Molecular recognition of a NIPSNAP domain-containing protein by an antibody Fv

The target, a NIPSNAP domain-containing protein from Actinomycetes: MIYELREYVAHDHTTDRVHDRFQKATIPLFERHGLELMGFWVDAGDPRRIVYLLRFEDEQAQRRAWEGFQKDPEWKDAKQTSETDGPIVAEMSSRNLLEVPYWPSSDTGGTR

The starting antibody Fv: VH: EVKLLESGGGLVQPGGSQKLSCAASGFPLKDYWMSWVRQAPGKGLEWIGEISPKGERTNYTPSLKDKFIISRDNAKNTLYLQMSKVRSEDTALYYCARENSDDLDYWGQGTTLTVSS VL: DIVMTQAAFSNPVTLGTSASISCRSSKSLLNEPGFEDLYWYLQKPGQSPQLLIYQASYQASGVPDRFSSSGSGTDFTLRISRVEAEDVGVYYCAQNLHLSNTFGGGTKLEIK

Computed backbone of the complex, before any changes:
């Protein structure tokens, strides 16, 4: 298992459009293409910042899932619809994460 | 097999209008974004614009925005490029191309438009 | 708009040796899914362009393994190992990051 932590920061005036695109297009497309969404949050101190966590079987599955997502004509349509006045995401970051063996303890070494 | 065939080129006078066609076969045109690209003699490739699968959206290279109109007839599996007020600089080979999201994976043979002087 | 810059000519190469073609963009081509939104096309003499490389590093269907591409951000390189006579033509890089596709000026591959 590999996890990908992603953070997006909207421009000052585009936060609602970022959320609308995620709700109507991005999240349904994640399900279609095998991007398993584990959590989705807004930063408590910055309402423009979105944080979400994806899970993949391995890096190859991660690559195939993102490739399928990007090649989907519905994604291109959603991006163009939301970005007619320019990009709506000002900053983006991503990090791959691995599980540690001791957490969660019940599945990785816990005995009951 | 995917095939694209452009037509409707030829000689046109400056200030005139022309409509180019692109006949698609081997795939359902209705499912794809489509592009037009041109190439002036001895020059490089210039993207003209694109049209969404249902024809509801078009995008153009900004400098060409008012010169070209891209349209499609999905029932006829055909893409169109309407041009107006042509100038000698519009002399070029005109290609249609199928988009695989962001890349142009199949191209036609092109049709030549020549603007007389 | 994003400007794509290529030299008009490669250094001439001997058949069977490798060639490199450079492309520079005026802005980063990293897109929201995390791919480099860079594409390579070959136009052989008297032919239509054909897709060689998508997303900066992945071969299009039917493209020989001797074509590879690397780079990130603004600097990209197409490499052709074991150059063959049929590789003669003009190589274009292109981007499609936002609402428009932009081609570089093309680089002509020359054989000694």
């Amino acid at each position: 298992m590999i996890y990908e932590l992603r953070e997006y920061v909207a421009h000052d005036h585009t936060t609602d459009r970022v959320h609308d695109r995620f709700q109507k297009a991005t999240i349904p497309l994640f399900e279609r293409h095998g991007l398993e969404l584990m959590g989705f949050w807004v930063d408590a101190g910055d309402p423009r910042r979105i944080v979400y966590l994806l899970r993949f079987e391995d890096e190859q599955a991660q690559r195939r899932a993102w490739e399928g997502f990007q090649k989907d004509p519905e994604w291109k349509d959603a991006k163009q619809t939301s970005e007619t006045d320019g990009p709506i995401v000002a900053e983006m970051s991503s990090r791959n994460l691995l599980e540690v063996p001791y957490w969660p303890s019940s599945d990785t070494g816990g005995t009951r | 097999e995917v095939k694209l065939l452009e037509s409707g080129g030829g000689l046109v006078q400056p200030g005139g209008s022309q409509k180019l066609s692109c006949a698609a076969s081997g795939f359902p045109l209705k499912d794809y974004w489509m592009s037009w690209v041109r190439q002036a003699p001895g020059k490089g490739l210039e993207w003209i614009g694109e049209i969404s699968p249902k024809g509801e959206r078009t995008n153009y290279t900004p400098s060409l925005k008012d010169k070209f109109i891209i349209s499609r007839d999905n029932a006829k599996n055909t893409l169109y490029l309407q041009m107006s007020k042509v100038r000698s600089e519009d002399t070029a080979l005109y290609y249609c191309a199928r988009e695989n999201s962001d890349d142009l994976d199949y191209w036609g043979q092109g049709t030549t438009l020549t603007v007389s002087s | 708009d994003i400007v794509m810059t290529q030299a008009a000519f490669s250094n001439p190469v001997t058949l069977g040796t490798s060639a490199s073609i450079s492309c520079r963009s005026s802005k980063s081509l990293l897109n929201e899914p995390g791919f480099e939104d860079l594409y390579w096309y070959l136009q052989k003499p008297g032919q239509s362009p054909q897709l060689l490389i998508y997303q900066a590093s992945y071969q299009a269907s039917g493209v020989p393994d001797r074509f590879s591409s690397s780079g990130s951000g603004t600097d990209f390189t197409l490499r052709i190992s074991r150059v063959e006579a049929e590789d003669v033509g003009v190589y274009y890089c292109a981007q499609n990051l936002h609402l428009s596709n932009t081609f570089g000026g093309g680089t002509k591959l020359e054989i000694k």

Residues are numbered sequentially along each chain shown. Antibody residues carry the prefix VH or VL, and those without a prefix belong to the target. Every structure and every verdict on binding here is a prediction from a modeled interface, not a measurement.

The site lay mainly on the target's helical stretch from Arg63 to Thr81. It offered the aromatic rings of Trp66, Phe69 and Trp75, the amides of Gln70 and Gln80, and a mixture of charges from Lys71, Lys76, Lys79, Glu67 and Asp77. VH covered the region from Gln70 to Thr81, while the first hypervariable loop of VL, CDR-L1, lay over the aromatic residues and reached Arg21 and the strand bearing Arg6 and Tyr8. Each round tested a mutation on the working design, the best sequence found up to that point.

The first round introduced VL L99H in CDR-L3. Judged against the starting design, the variant's predicted hold on the target was neither firmer nor looser. Leucine had rested against Gln80. Histidine kept that contact, touched Lys79 and formed a hydrogen bond with Glu83. Polar groups must give up water to pair with one another, and that cost may have canceled the gain. Leucine was retained.

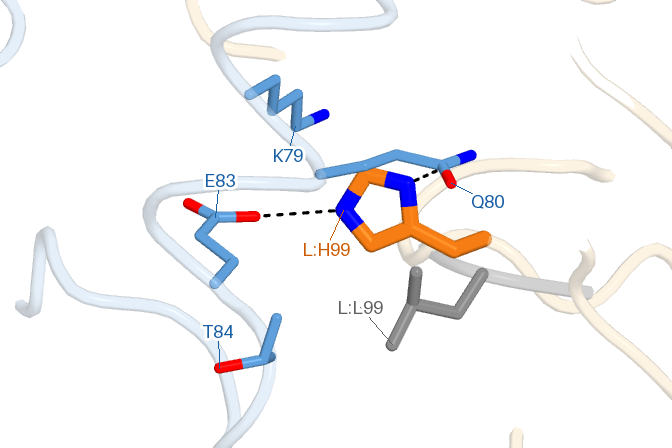
VL L99H near target Lys79, Gln80 and Glu83, with the old side chain in gray, the new one in orange and target residues in blue. These views use one predicted model apiece and draw its polar contacts as dashes; only those that persist from model to model count as bonds in the text.

With VL P33F in CDR-L1, the complex was predicted to be more stable. Proline had touched Trp66 and Phe69. Phenylalanine extended this packing to Gln70 and Trp75, and its backbone formed a hydrogen bond with Arg6. Its neighbor VL Glu32 lost contacts with Tyr8 and Trp75 but gained a salt bridge to Lys79. The larger ring probably filled the aromatic patch better, and removing proline may have freed the backbone to adjust. This variant became the working design.

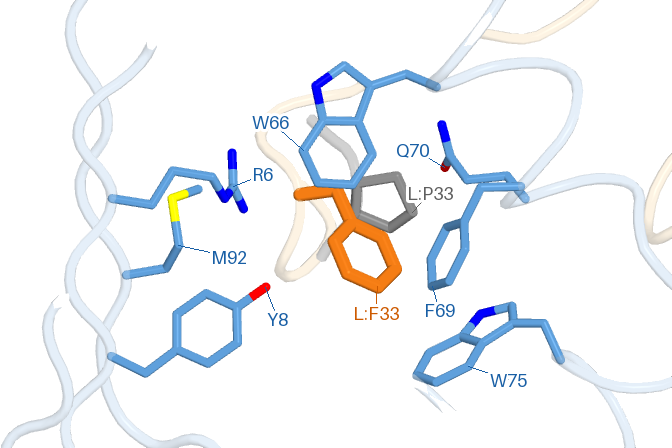
VL P33F with target Arg6, Trp66, Phe69, Gln70 and Trp75.

Calculations indicated that VH W33Y, in CDR-H1, was neutral toward complex formation. Tryptophan had lain across Pro73, Lys76, Asp77 and Gln80. Tyrosine gave up the Asp77 contact but hydrogen-bonded to Gln80, apparently an even exchange of surface for polar bonding. The mutation was not adopted.

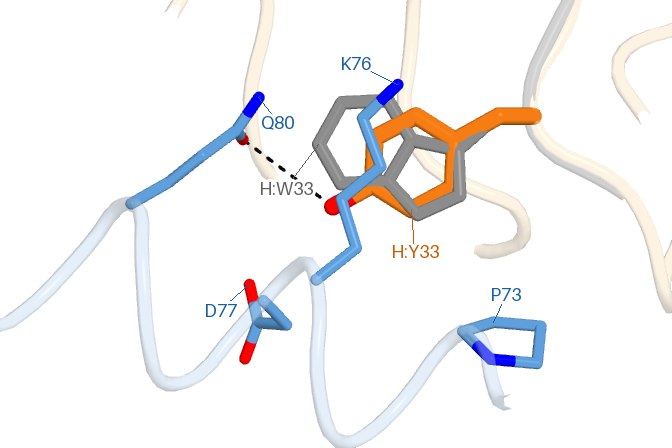
VH W33Y beside target Pro73, Lys76, Asp77 and Gln80.

The next round tried VH S101Q in CDR-H3, and the modeled hold was looser than that of the working design. Serine had hydrogen-bonded to the backbone of Gln70 while touching Lys71. Glutamine lay against both residues but lacked the bond, probably because its polar end sat too far from its own main chain.

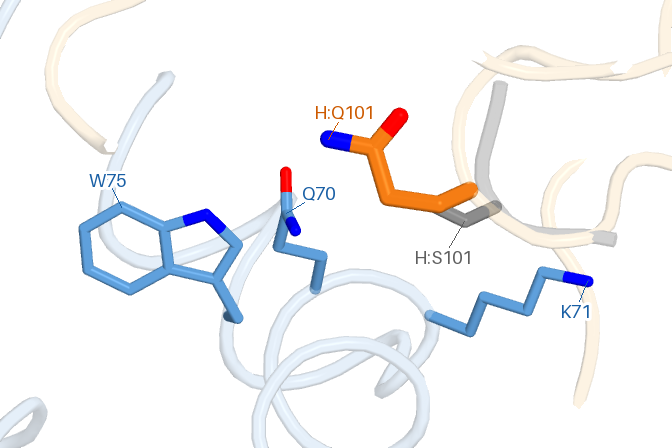
VH S101Q with target Gln70, Lys71 and Trp75.

On acquiring VH N100D, also in CDR-H3, the antibody was expected to form a complex about as stable as before. Aspartate preserved the packing of asparagine against Lys71 and added a salt bridge to it. An ion pair can bring little net benefit when both partners are already well hydrated, which may have been the case here. Asparagine stayed.

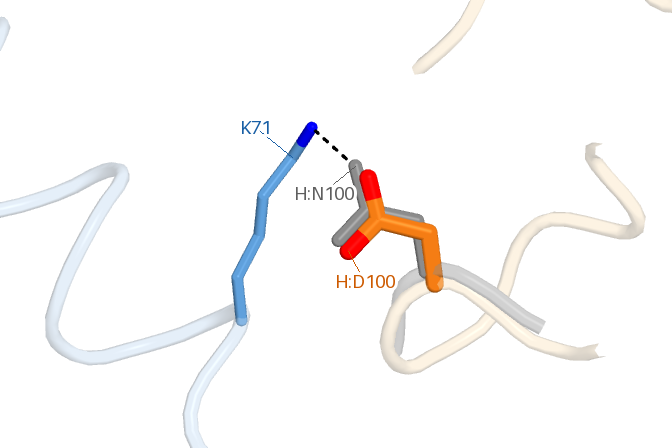
VH N100D next to target Lys71.

VH S101W was computed to disfavor complex formation. Like glutamine, tryptophan made contact with Gln70 and Lys71 but lost the serine's hydrogen bond to the Gln70 backbone. That two such different side chains shared both the loss and the result suggested that added surface could not replace this bond. Serine was kept.

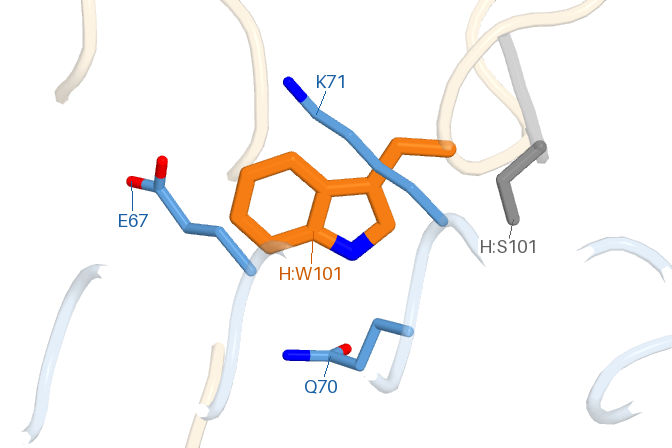
VH S101W among target Glu67, Gln70 and Lys71.

Relative to the working design, VL Q55L in CDR-L2 loosened the predicted grip. Glutamine had formed a hydrogen bond with Gln70, whereas leucine, similar in size but nonpolar, only grazed it. Elsewhere, VH Asn100 gained a backbone hydrogen bond to Lys71 and VH Trp33 lost contact with Pro73. The missing bond between the amides was the simplest explanation, and the mutation was dropped.

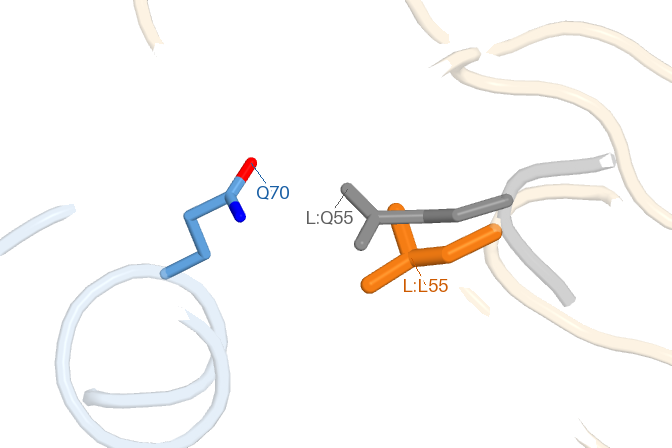
VL Q55L facing target Gln70.

With VL Q55S at the same position, the modeled complex was less stable. Serine made no lasting contact with the target, and VH Arg57 no longer rested on Thr81, although VL Glu32 regained Trp75. Polarity alone seemed insufficient, since serine was presumably too short to reach Gln70. Glutamine remained.

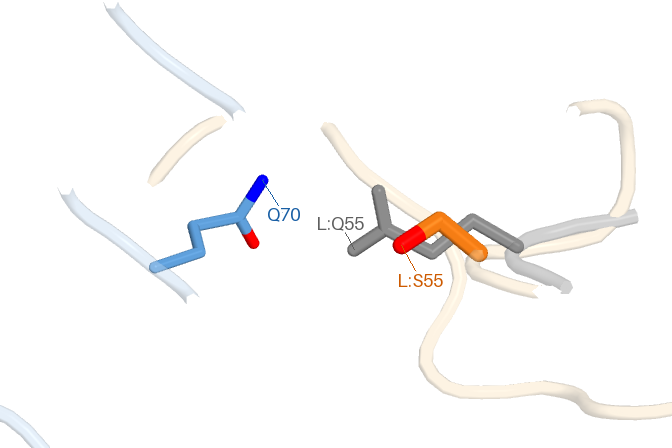
VL Q55S and target Gln70.

Calculations indicated that VL E32Y, in CDR-L1, strongly disfavored complex formation. Glutamate had formed salt bridges with Arg21 and Lys79 and bonded through its backbone to Arg6, despite lying near the like charge of Glu83. The tyrosine variant could not be placed reliably on the target, so its contacts were unknown. Loss of the charge, the bulk of the ring or both may have been responsible, and the variant was discarded.

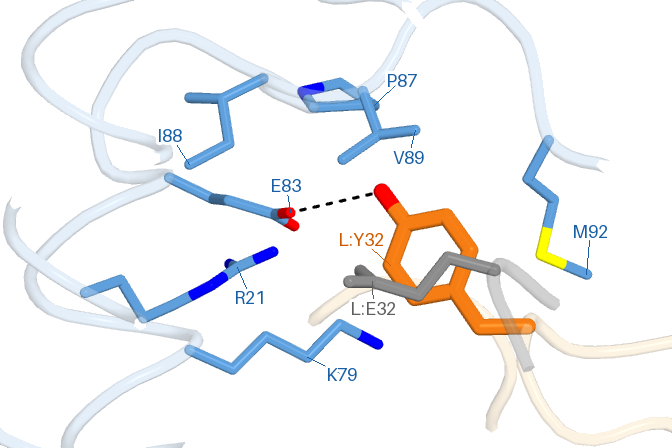
VL E32Y with target Arg21, Lys79, Glu83 and nearby residues.

VH E50H, in CDR-H2, gave a looser predicted hold than the working design. Glutamate had paired with Lys76 and hydrogen-bonded to Gln80. Histidine did neither and scarcely met Gln80, while VH Trp33 lost its packing with Pro73 and Asp77, and VL Tyr54 with Glu67. A largely neutral ring was probably a poor partner for the lysine, and glutamate was retained.

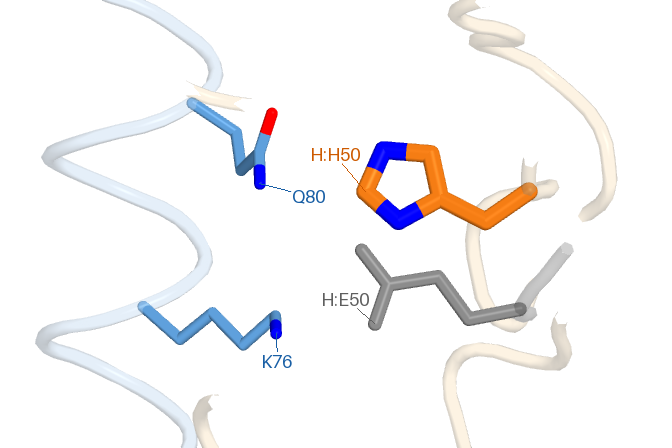
VH E50H near target Lys76 and Gln80.

When CDR-H3 acquired VH D102A, the complex was predicted to be about as stable as before. The aspartate, initially bonded to Gln70, formed a salt bridge with Lys76 in the working design. Alanine had no persistent contact, though VH Trp33 gained a hydrogen bond to the Pro73 backbone. The bridge may have been dispensable because Lys76 had other partners in VH Glu50 and VH Glu99. The working design was left unchanged.

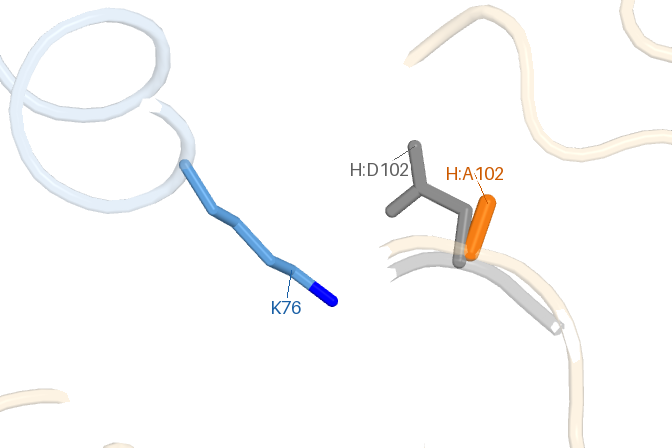
VH D102A beside target Lys76.

VL Q55E, in CDR-L2, was calculated to work against complex formation. Glutamate exchanged the hydrogen bond to Gln70 for a salt bridge to Arg63, which also gained contacts with VL Phe35 and VL Tyr58. Meanwhile the backbone of VL Phe33 lost its bond to Arg6. Leucine, serine and glutamate had all forfeited the Gln70 bond, which pointed to it as the reason glutamine was preferred. The mutation was set aside.

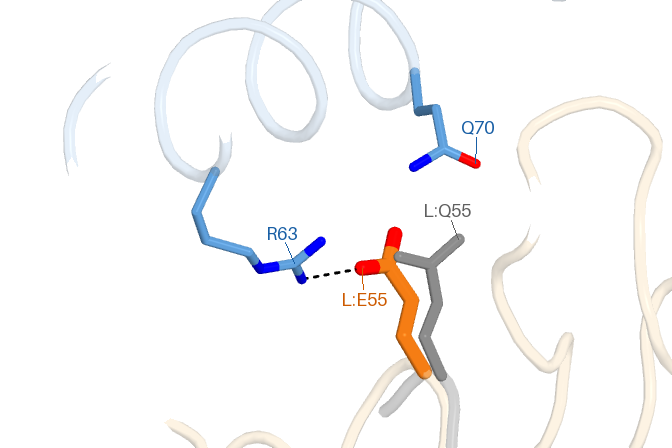
VL Q55E with target Arg63 and Gln70.

Judged against the working design, the CDR-H2 variant VH P53R had a firmer predicted hold. Proline had only brushed Pro73. Arginine lay against that residue and formed a salt bridge with Asp77, which lost its bridge to VH Arg57. VH Trp33 traded its packing with Pro73 and Asp77 for a hydrogen bond to Asp77. The long cationic side chain appeared to supply both packing and charge at a position that had offered little, and it was carried forward.

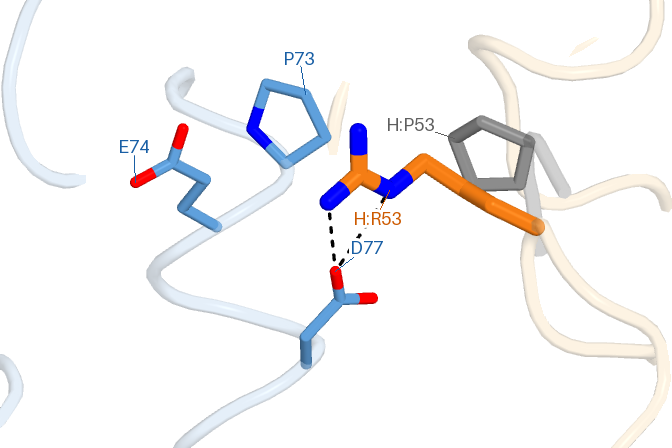
VH P53R alongside target Pro73, Glu74 and Asp77.

With VL Y58F in CDR-L2, the complex was expected to be less stable. Both rings lay against Arg63, so the contacts did not explain why removing the hydroxyl mattered. Tyrosine was kept.

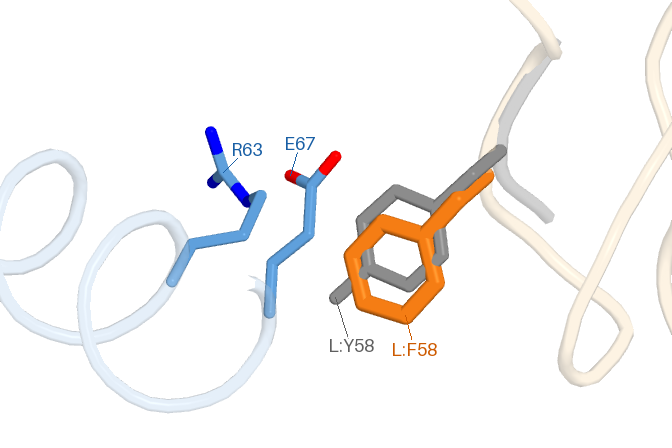
VL Y58F near target Arg63 and Glu67.

The calculations showed VH D103E, in CDR-H3, to disfavor association. Aspartate formed a salt bridge with Lys71 in the working design, and so did glutamate. The contacts gave no reason for the difference, although a longer side chain may cost more to hold in place. Aspartate stayed.

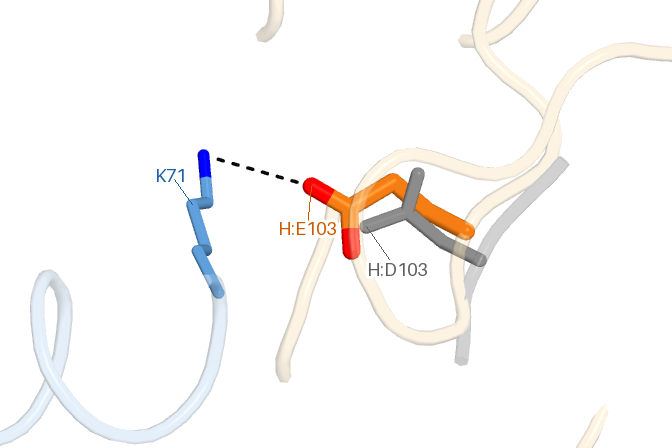
VH D103E and target Lys71.

VL Y54D, in the framework beside CDR-L2, made the modeled hold firmer than that of the working design. Tyrosine had hydrogen-bonded to Glu67 and lain against both Glu67 and Lys71. Aspartate replaced these contacts with a salt bridge to Lys71, at the price of bringing a negative charge near Glu67. The attraction apparently outweighed both that repulsion and the lost packing, and the mutation was adopted.

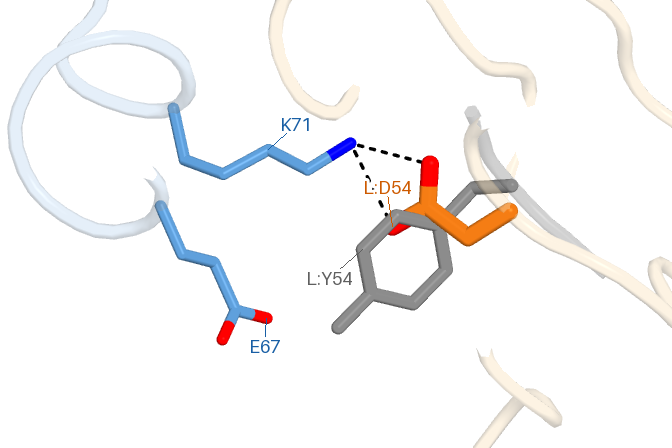
VL Y54D with target Glu67 and Lys71.

The best design overall combined VH P53R with VL P33F/Y54D and was predicted to bind far better than the starting Fv, with a confidently modeled interface.

Its sequence: VH: EVKLLESGGGLVQPGGSQKLSCAASGFPLKDYWMSWVRQAPGKGLEWIGEISRKGERTNYTPSLKDKFIISRDNAKNTLYLQMSKVRSEDTALYYCARENSDDLDYWGQGTTLTVSS VL: DIVMTQAAFSNPVTLGTSASISCRSSKSLLNEFGFEDLYWYLQKPGQSPQLLIDQASYQASGVPDRFSSSGSGTDFTLRISRVEAEDVGVYYCAQNLHLSNTFGGGTKLEIK

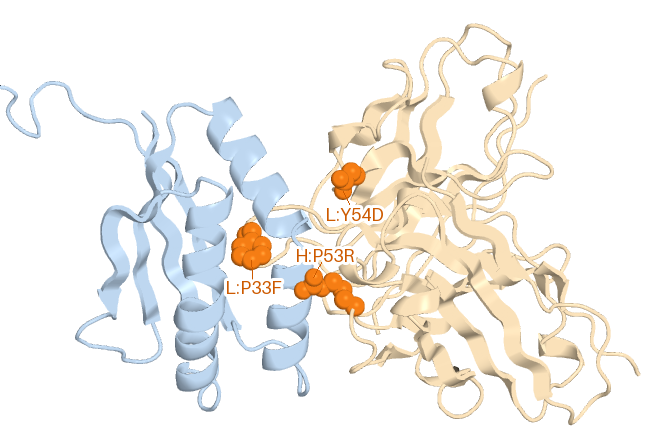
The whole final complex, with the target in pale blue, the antibody in pale orange and the side chains of VH P53R and VL P33F/Y54D as orange spheres.

For this target, the predictions favored an aromatic ring at VL position 33 against Trp66, Phe69 and Trp75, together with well-placed complementary charges. These were arginine at VH position 53 for Asp77, aspartates at VL position 54 and VH position 103 for Lys71, glutamate at VH position 50 for Lys76, and glutamate at VL position 32 for Arg21. Gln70 appeared to need polar partners of suitable length, with VL Gln55 reaching its side chain and the small VH Ser101 bonding to its backbone. Beside Arg63, tyrosine was preferred to phenylalanine at VL position 58.

The predictions argued most strongly against putting tyrosine in place of VL Glu32, and also against enlarging VH Ser101, lengthening VH Asp103 or exchanging VH Glu50 for histidine. An extra polar contact did not guarantee a gain, as VL L99H and VH N100D illustrated. The favored binder covered the aromatic patch and matched the charges on the helical face without giving up its hydrogen bonds to Gln70.